# Reading an Antibody Interface on TerB

A tryptophan lies on a helix of the tellurite resistance protein TerB from Rhodobacterales, offering a broad ring for a binder to lean against. Our antibody Fv meets it with a tyrosine and a phenylalanine, and pairs with charged residues nearby. All structures and outcomes here are predictions, with no affinity measurements behind them.

The target sequence: MNMAARKQGGAAVGQLSDQPRLEACIVLYFRMWCDGPDSQEAVWNDLSMGLGQAHGRATLKTLEQLFAICTEHRRRPLMRHAVGCSCLGADEACFANFVATATEGDREDALLIATLLVRADIAPLITSLASDLGLALKTMLMRGQPMPRAQAPAHATLH

The starting antibody: VH: QVQLVQSGAEVKKPGASVKVSCKASGYAIKFSDYNWVRQAPRQGLEWMGMIDAFDGKTRYAQKFKDRVTMTRDTSTSTVYMELSSLRSEDTAVYYCARSAEYESIGSLNYWGQGTLVTVSS VL: DIVMTQTPLSLSVTPGQPASISCRSSESLLNSNGDTLLYWYLHKPGQPPQLLIYLASKRASGVPDRFSGSGSGTDFTLKISRVEAEDVGVYYCMQSLNGRRTFGGGTKVEIK

Modelled complex:
Amino acid sequence: MNMAARKQGGAAVGQLSDQPRLEACIVLYFRMWCDGPDSQEAVWNDLSMGLGQAHGRATLKTLEQLFAICTEHRRRPLMRHAVGCSCLGADEACFANFVATATEGDREDALLIATLLVRADIAPLITSLASDLGLALKTMLMRGQPMPRAQAPAHATLH
Amino acid sequence: QVQLVQSGAEVKKPGASVKVSCKASGYAIKFSDYNWVRQAPRQGLEWMGMIDAFDGKTRYAQKFKDRVTMTRDTSTSTVYMELSSLRSEDTAVYYCARSAEYESIGSLNYWGQGTLVTVSS
Amino acid sequence: DIVMTQTPLSLSVTPGQPASISCRSSESLLNSNGDTLLYWYLHKPGQPPQLLIYLASKRASGVPDRFSGSGSGTDFTLKISRVEAEDVGVYYCMQSLNGRRTFGGGTKVEIK
């Protein structure tokens, strides 16, 4: 069975621990948000601790909307790895790069990436959401917030 | 994966109250706004109000503000709508609906199956 | 509250032919962020309403490209380029300005 037929978007392209902190953070929160209610509470706990109640809630709304649009309006499903996986998938890498690009203020490059992910008419919307989310996450990381899943499985660093 | 499951049909007499429940699964309810919309026979859709499940704050349509109460219980992932002083005109199907904030700013994109409330003597 | 007026009240359409539904609001639906808070729903009997169009012109996920929304300010249009059997039902516009919602009266679409 050739990998391209079943797993191309989910193919491992690196290790999460090798990524810049913002991009790793984006991937981890994406996995957690998509995992279910308990993981969603963990995302909220991180945002509220790192940003406070009001800013944390605004960031959660931005995060939810960006992730929902990028999973529901994509040209094909975004393949993600499990929350505890140390590997970085190809789709996850592309998404994290998109958010990081939007955060760094290169709006034209971010918008171009967005048109590869979703229909052109919603690309400006997700680019704006990505910039807002990325700036909030950068603020959390600059304030010393631990990476998501600071209480992750004991073996998370062994790979 | 988000599902909204409402309580079953009810038959009520004029002057009574009805409380309809809406249970969410696949999503932590406190991170959404929940709306109630009804449709009476041969009538259109009518928005009744909403609850911000995060803090419990509500906003009611003027028509219903004196008779409707919306609440939530985050521990059971359930929102409620109670309509008091029922009249025959309140016979309708009542829907709960969740808004997805930015994808559809203010839109109602996840709906419960509806609850028929019949008010008759 | 903002009044939403839909026309026509009903349409009978031959399969494969276009349909057009108008919605007018009593005041502008443009918010301070530049978004037009206008939505279109399809309601089939026995099912909950289904979102078709959000923010006046954006198709919801899974909605076929034969549906399109347009308009600004107070005048809005939903177009179906080629009506199919599964498009039968009652279409509603809705506004959400200032966190309050109002539906139009509905337009019934049926196959002739």

The prefixes H: and L: mark the antibody's heavy and light chains, and unprefixed residues, such as that tryptophan, Trp33, belong to the target. Numbering is sequential along each chain. Each mutant is compared with the reference, the best design so far.

## 1. H:Tyr27 to Met

Can methionine stand in for this tyrosine in CDR-H1? The mutant ranks worse, so the starting design remains the reference. The tyrosine rests against Trp33, Gln40 and Glu64, and hydrogen-bonds to Glu64. Losing that bond may be the cost, but the mutant cannot be placed reliably enough to tell.

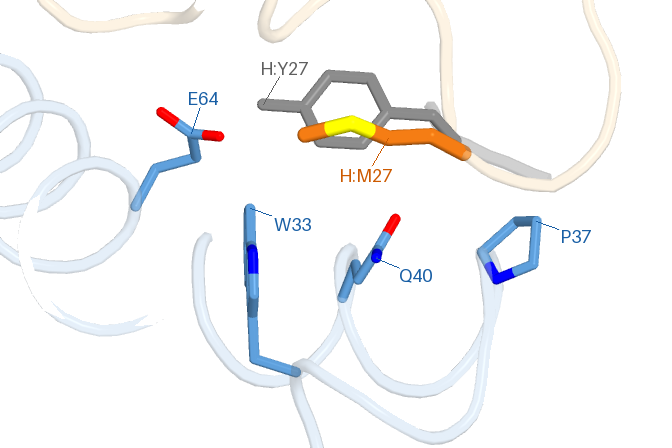
H:Tyr27 to Met, with the old side chain in gray, the new in orange, and target residues Trp33, Pro37, Gln40 and Glu64 in blue. Here and below, any dashes link polar atoms that lie close in one sampled model; the text goes by what most predictions agree on, which may be fewer bonds.

## 2. H:Ala100 to Asn

What happens when this CDR-H3 alanine becomes asparagine? The result is superior by the score and becomes the reference. Alanine only grazes Gln65. Asparagine lies against Lys61 and Gln65, hydrogen-bonding to the Lys61 backbone and to Glu64 and Gln65. An amide both donates and accepts hydrogen bonds, which probably suits this polar stretch of helix.

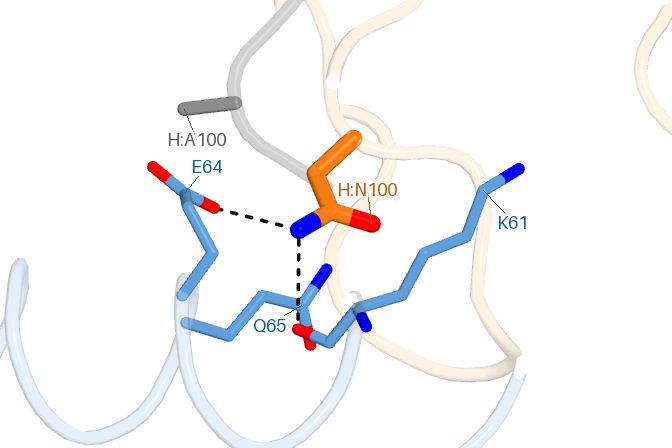
H:Ala100 to Asn, beside target residues Lys61, Glu64 and Gln65.

## 3. H:Asn100 to Asp

How does aspartate, similar in shape, compare at the same position? It ranks far worse, and asparagine stays. No dependable pose emerges, so we reason from chemistry: aspartate lacks the amide's donor group and would bring a negative charge close to Glu64.

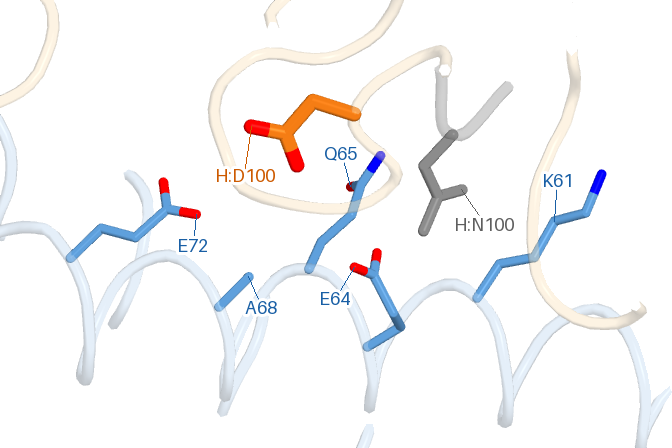
H:Asn100 to Asp, laid onto the earlier design's pose near target residues Lys61, Glu64 and Gln65.

## 4. L:Asp35 to Tyr

What about tyrosine for aspartate in CDR-L1? This mutant is expected to be a stronger binder, and the swap is carried forward. Aspartate has no lasting contact with the target, whereas tyrosine settles against Leu125. Elsewhere, L:Tyr54 gains a hydrogen bond to His73. Covering a nonpolar leucine with a ring plausibly helps, as may the added bond.

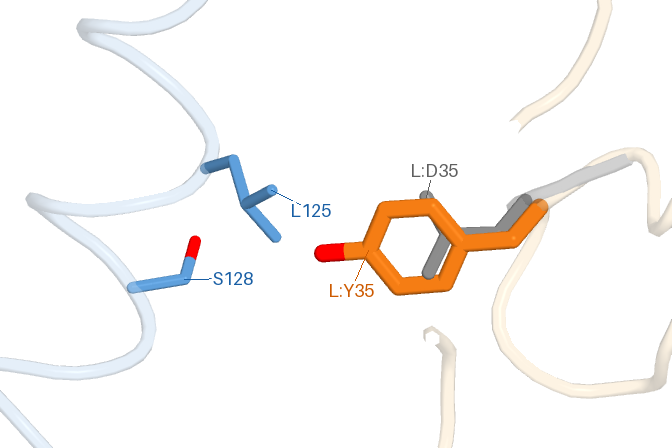
L:Asp35 to Tyr, with target residues Leu125 and Ser128.

## 5. H:Tyr102 to Phe

Does removing this CDR-H3 hydroxyl matter? The phenylalanine mutant ranks about the same, and the reference keeps tyrosine. The old ring touches Ala58, Lys61 and Thr62, while the new one touches Gln65 and Leu129. Perhaps the two resting places are of similar worth.

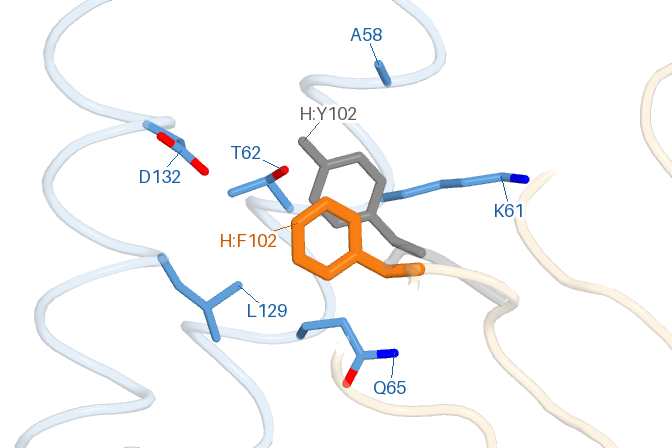
H:Tyr102 to Phe, among target residues Ala58, Lys61, Thr62, Gln65, Leu129 and Asp132.

## 6. H:Tyr110 to Lys

What does a lysine do in place of this tyrosine? By the score it is a draw, so tyrosine remains. The hydrogen bond to Glu72 disappears, and lysine finds no stable partner despite its complementary charge. That bond appears to contribute little.

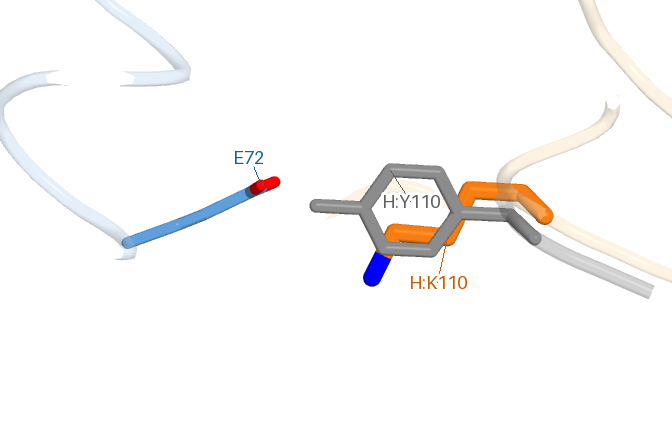
H:Tyr110 to Lys, shown with target residue Glu72.

## 7. L:Ala60 to His

Suppose this CDR-L2 alanine grows into histidine: what follows? Predicted binding is essentially unchanged, and the swap is not kept. Alanine skims His73, and histidine merely skims Glu72 and His73. The L:Arg59 backbone gains a hydrogen bond to His73, with no evident net benefit.

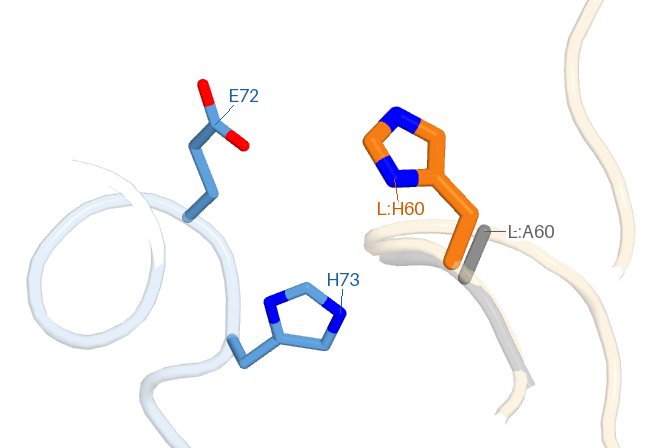
L:Ala60 to His, near target residues Glu72 and His73.

## 8. H:Arg98 to Asn

How does asparagine fare in place of this CDR-H3 arginine? The mutant is far inferior by the score, and the reference stands. Arginine forms a salt bridge with Glu64. The mutant's pose is uncertain, but a short, neutral side chain cannot supply that charge pairing, which likely explains the drop.

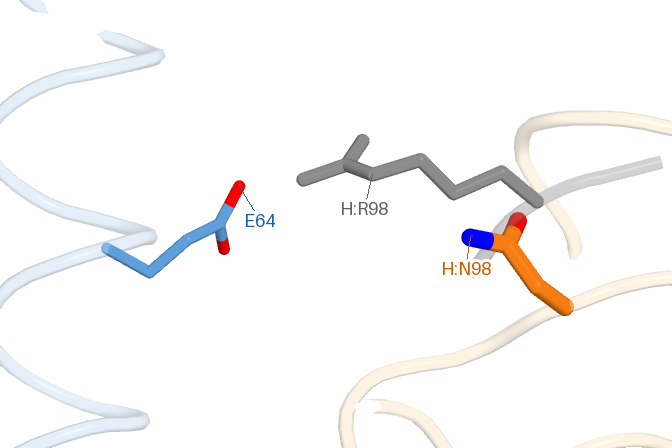
H:Arg98 to Asn, with target residue Glu64.

## 9. L:Leu55 to Trp and L:Ser61 to Gln

What if two CDR-L2 side chains are enlarged together? The mutant is expected to be a much weaker binder, and neither swap is retained. In the reference, L:Leu55 brushes Leu125, while L:Ser61 sits against Glu72 and hydrogen-bonds to its backbone. Crowding is conceivable, but without a trustworthy pose or separate mutants we cannot blame either swap.

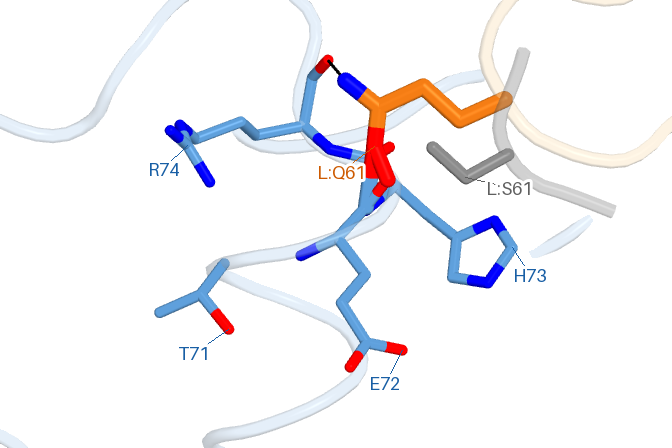
L:Ser61 to Gln, beside target residues Thr71, Glu72, His73 and Arg74.

## 10. H:Ser107 to Met

Back in CDR-H3, what comes of trading serine for methionine? The mutant ranks better and takes over as the reference. Serine makes no consistent contact, and methionine only lightly touches Gln65, while H:Ile105 loses its packing against Gln65 and Leu125. These contacts do not explain the gain.

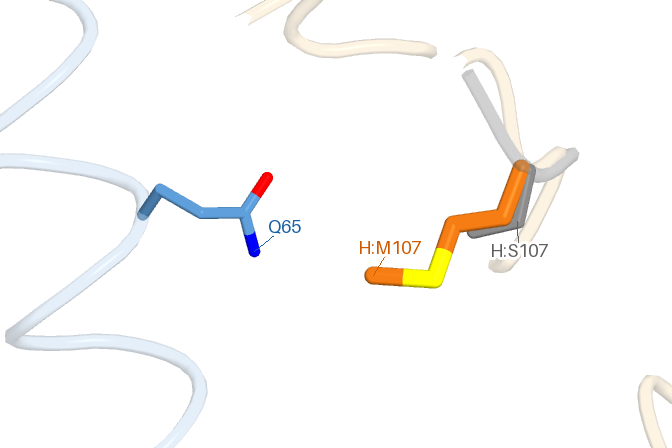
H:Ser107 to Met, shown with target residue Gln65.

## 11. H:Tyr27 to Met

How does our first swap behave in the present reference? This time the ranking is about level, and tyrosine stays. Methionine keeps the contacts with Trp33 and Glu64 but gives up Gln40. In this reference the tyrosine no longer hydrogen-bonds to Glu64, so there may be less to lose.

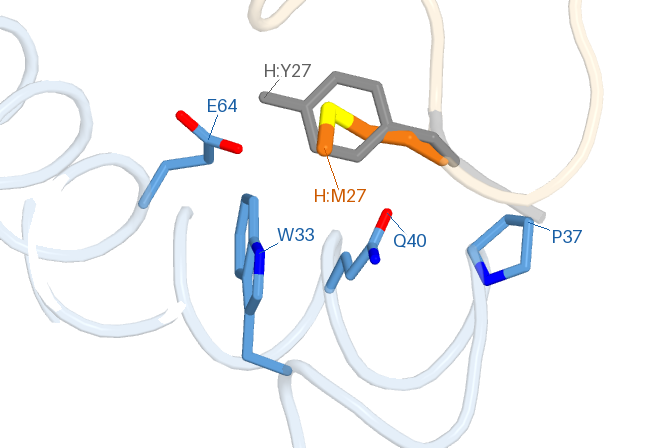
H:Tyr27 to Met, near target residues Trp33, Pro37, Gln40 and Glu64.

## 12. H:Tyr27 to Met and L:Lys58 to Leu

And if that methionine arrives with a leucine in CDR-L2? Together they are superior by the score, and both enter the reference. Methionine again lies against Trp33 and Glu64, while H:Ala28 loses its contact with Pro37 and its backbone hydrogen bond to Gln40. Leucine replaces lysine's hydrogen bond to the Asp121 backbone with packing against that residue. Since methionine alone changes little, leucine probably supplies the gain, though it may depend on the pairing.

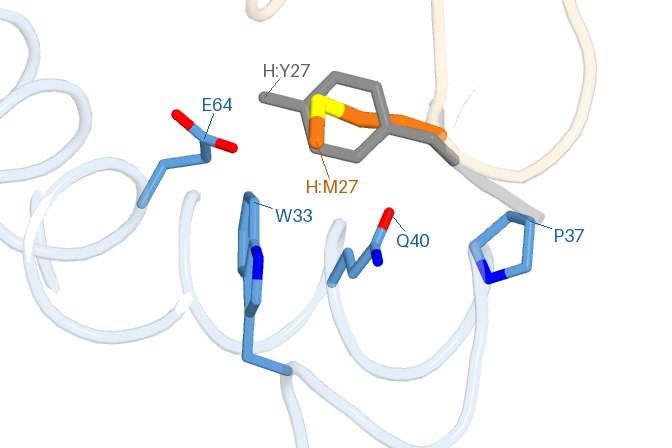
H:Tyr27 to Met in the double mutant, with target residues Trp33, Pro37, Gln40 and Glu64.

## 13. H:Met107 to Ala

What happens when this methionine is trimmed to alanine? The mutant is expected to be a weaker binder, so methionine is retained. The faint touch on Gln65 vanishes, although H:Ala28 regains its backbone bond to Gln40 and H:Phe31 picks up Glu41. Methionine outranks both serine and alanine, hinting that bulk matters here, but the contacts do not show why.

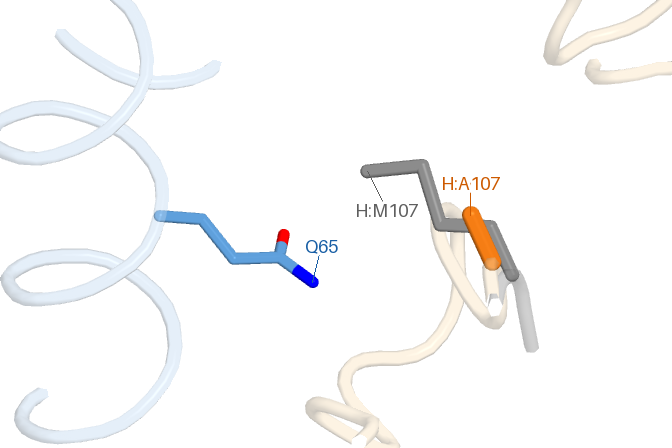
H:Met107 to Ala, with target residue Gln65.

## 14. H:Asn100 to Ser and L:Leu58 to Asn

How do serine and asparagine serve at these two positions? The pair ranks far worse, leaving the reference intact. Serine hydrogen-bonds to Glu64 and Gln65 but lacks the bond to the Lys61 backbone and the packing against Lys61 and Gln65. L:Asn58 only grazes Arg119, Asp121 and Ile122. Among other shifts, H:Tyr102 loses a hydrogen bond to Asp132. A looser fit at either position could be responsible.

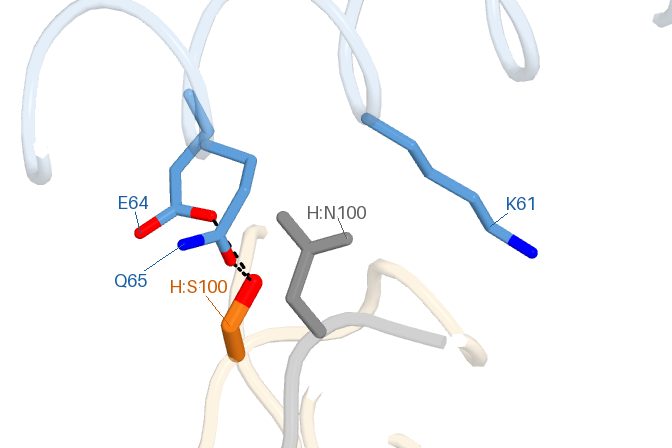
H:Asn100 to Ser, beside target residues Lys61, Glu64 and Gln65.

## What TerB asks of a binder

The best design overall is mutant 12, which ranks far better than the start and has a confidently predicted interface. It carries H:Met27, H:Asn100, H:Met107, L:Tyr35 and L:Leu58.

Its sequence: VH: QVQLVQSGAEVKKPGASVKVSCKASGMAIKFSDYNWVRQAPRQGLEWMGMIDAFDGKTRYAQKFKDRVTMTRDTSTSTVYMELSSLRSEDTAVYYCARSNEYESIGMLNYWGQGTLVTVSS VL: DIVMTQTPLSLSVTPGQPASISCRSSESLLNSNGYTLLYWYLHKPGQPPQLLIYLASLRASGVPDRFSGSGSGTDFTLKISRVEAEDVGVYYCMQSLNGRRTFGGGTKVEIK

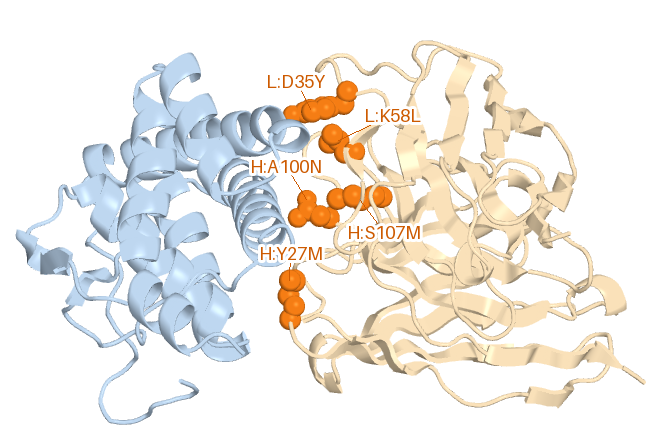
The final complex, with the target pale blue, the binder pale orange, and side chains that differ from the start as orange spheres.

The predictions favor a polar center facing Lys61, Glu64 and Gln65, with a positive charge at H:Arg98 and a neutral amide at H:Asn100. Around it, they favor a ring at L:Tyr35 over Leu125, a long side chain at H:Met107, and probably nonpolar packing at L:Leu58. The aromatics H:Phe31 and H:Phe54 cover the tryptophan patch, while H:Lys30 pairs with Glu41 and H:Asp52 with Arg57, though no mutant tests these residues.

There is some latitude at H:102, H:110 and L:60, and at H:27 in the later background. The predictions argue against an acid at H:100, losing the salt bridge at H:98, a small residue at H:107, enlarging L:55 and L:61 together, or combining serine at H:100 with asparagine at L:58.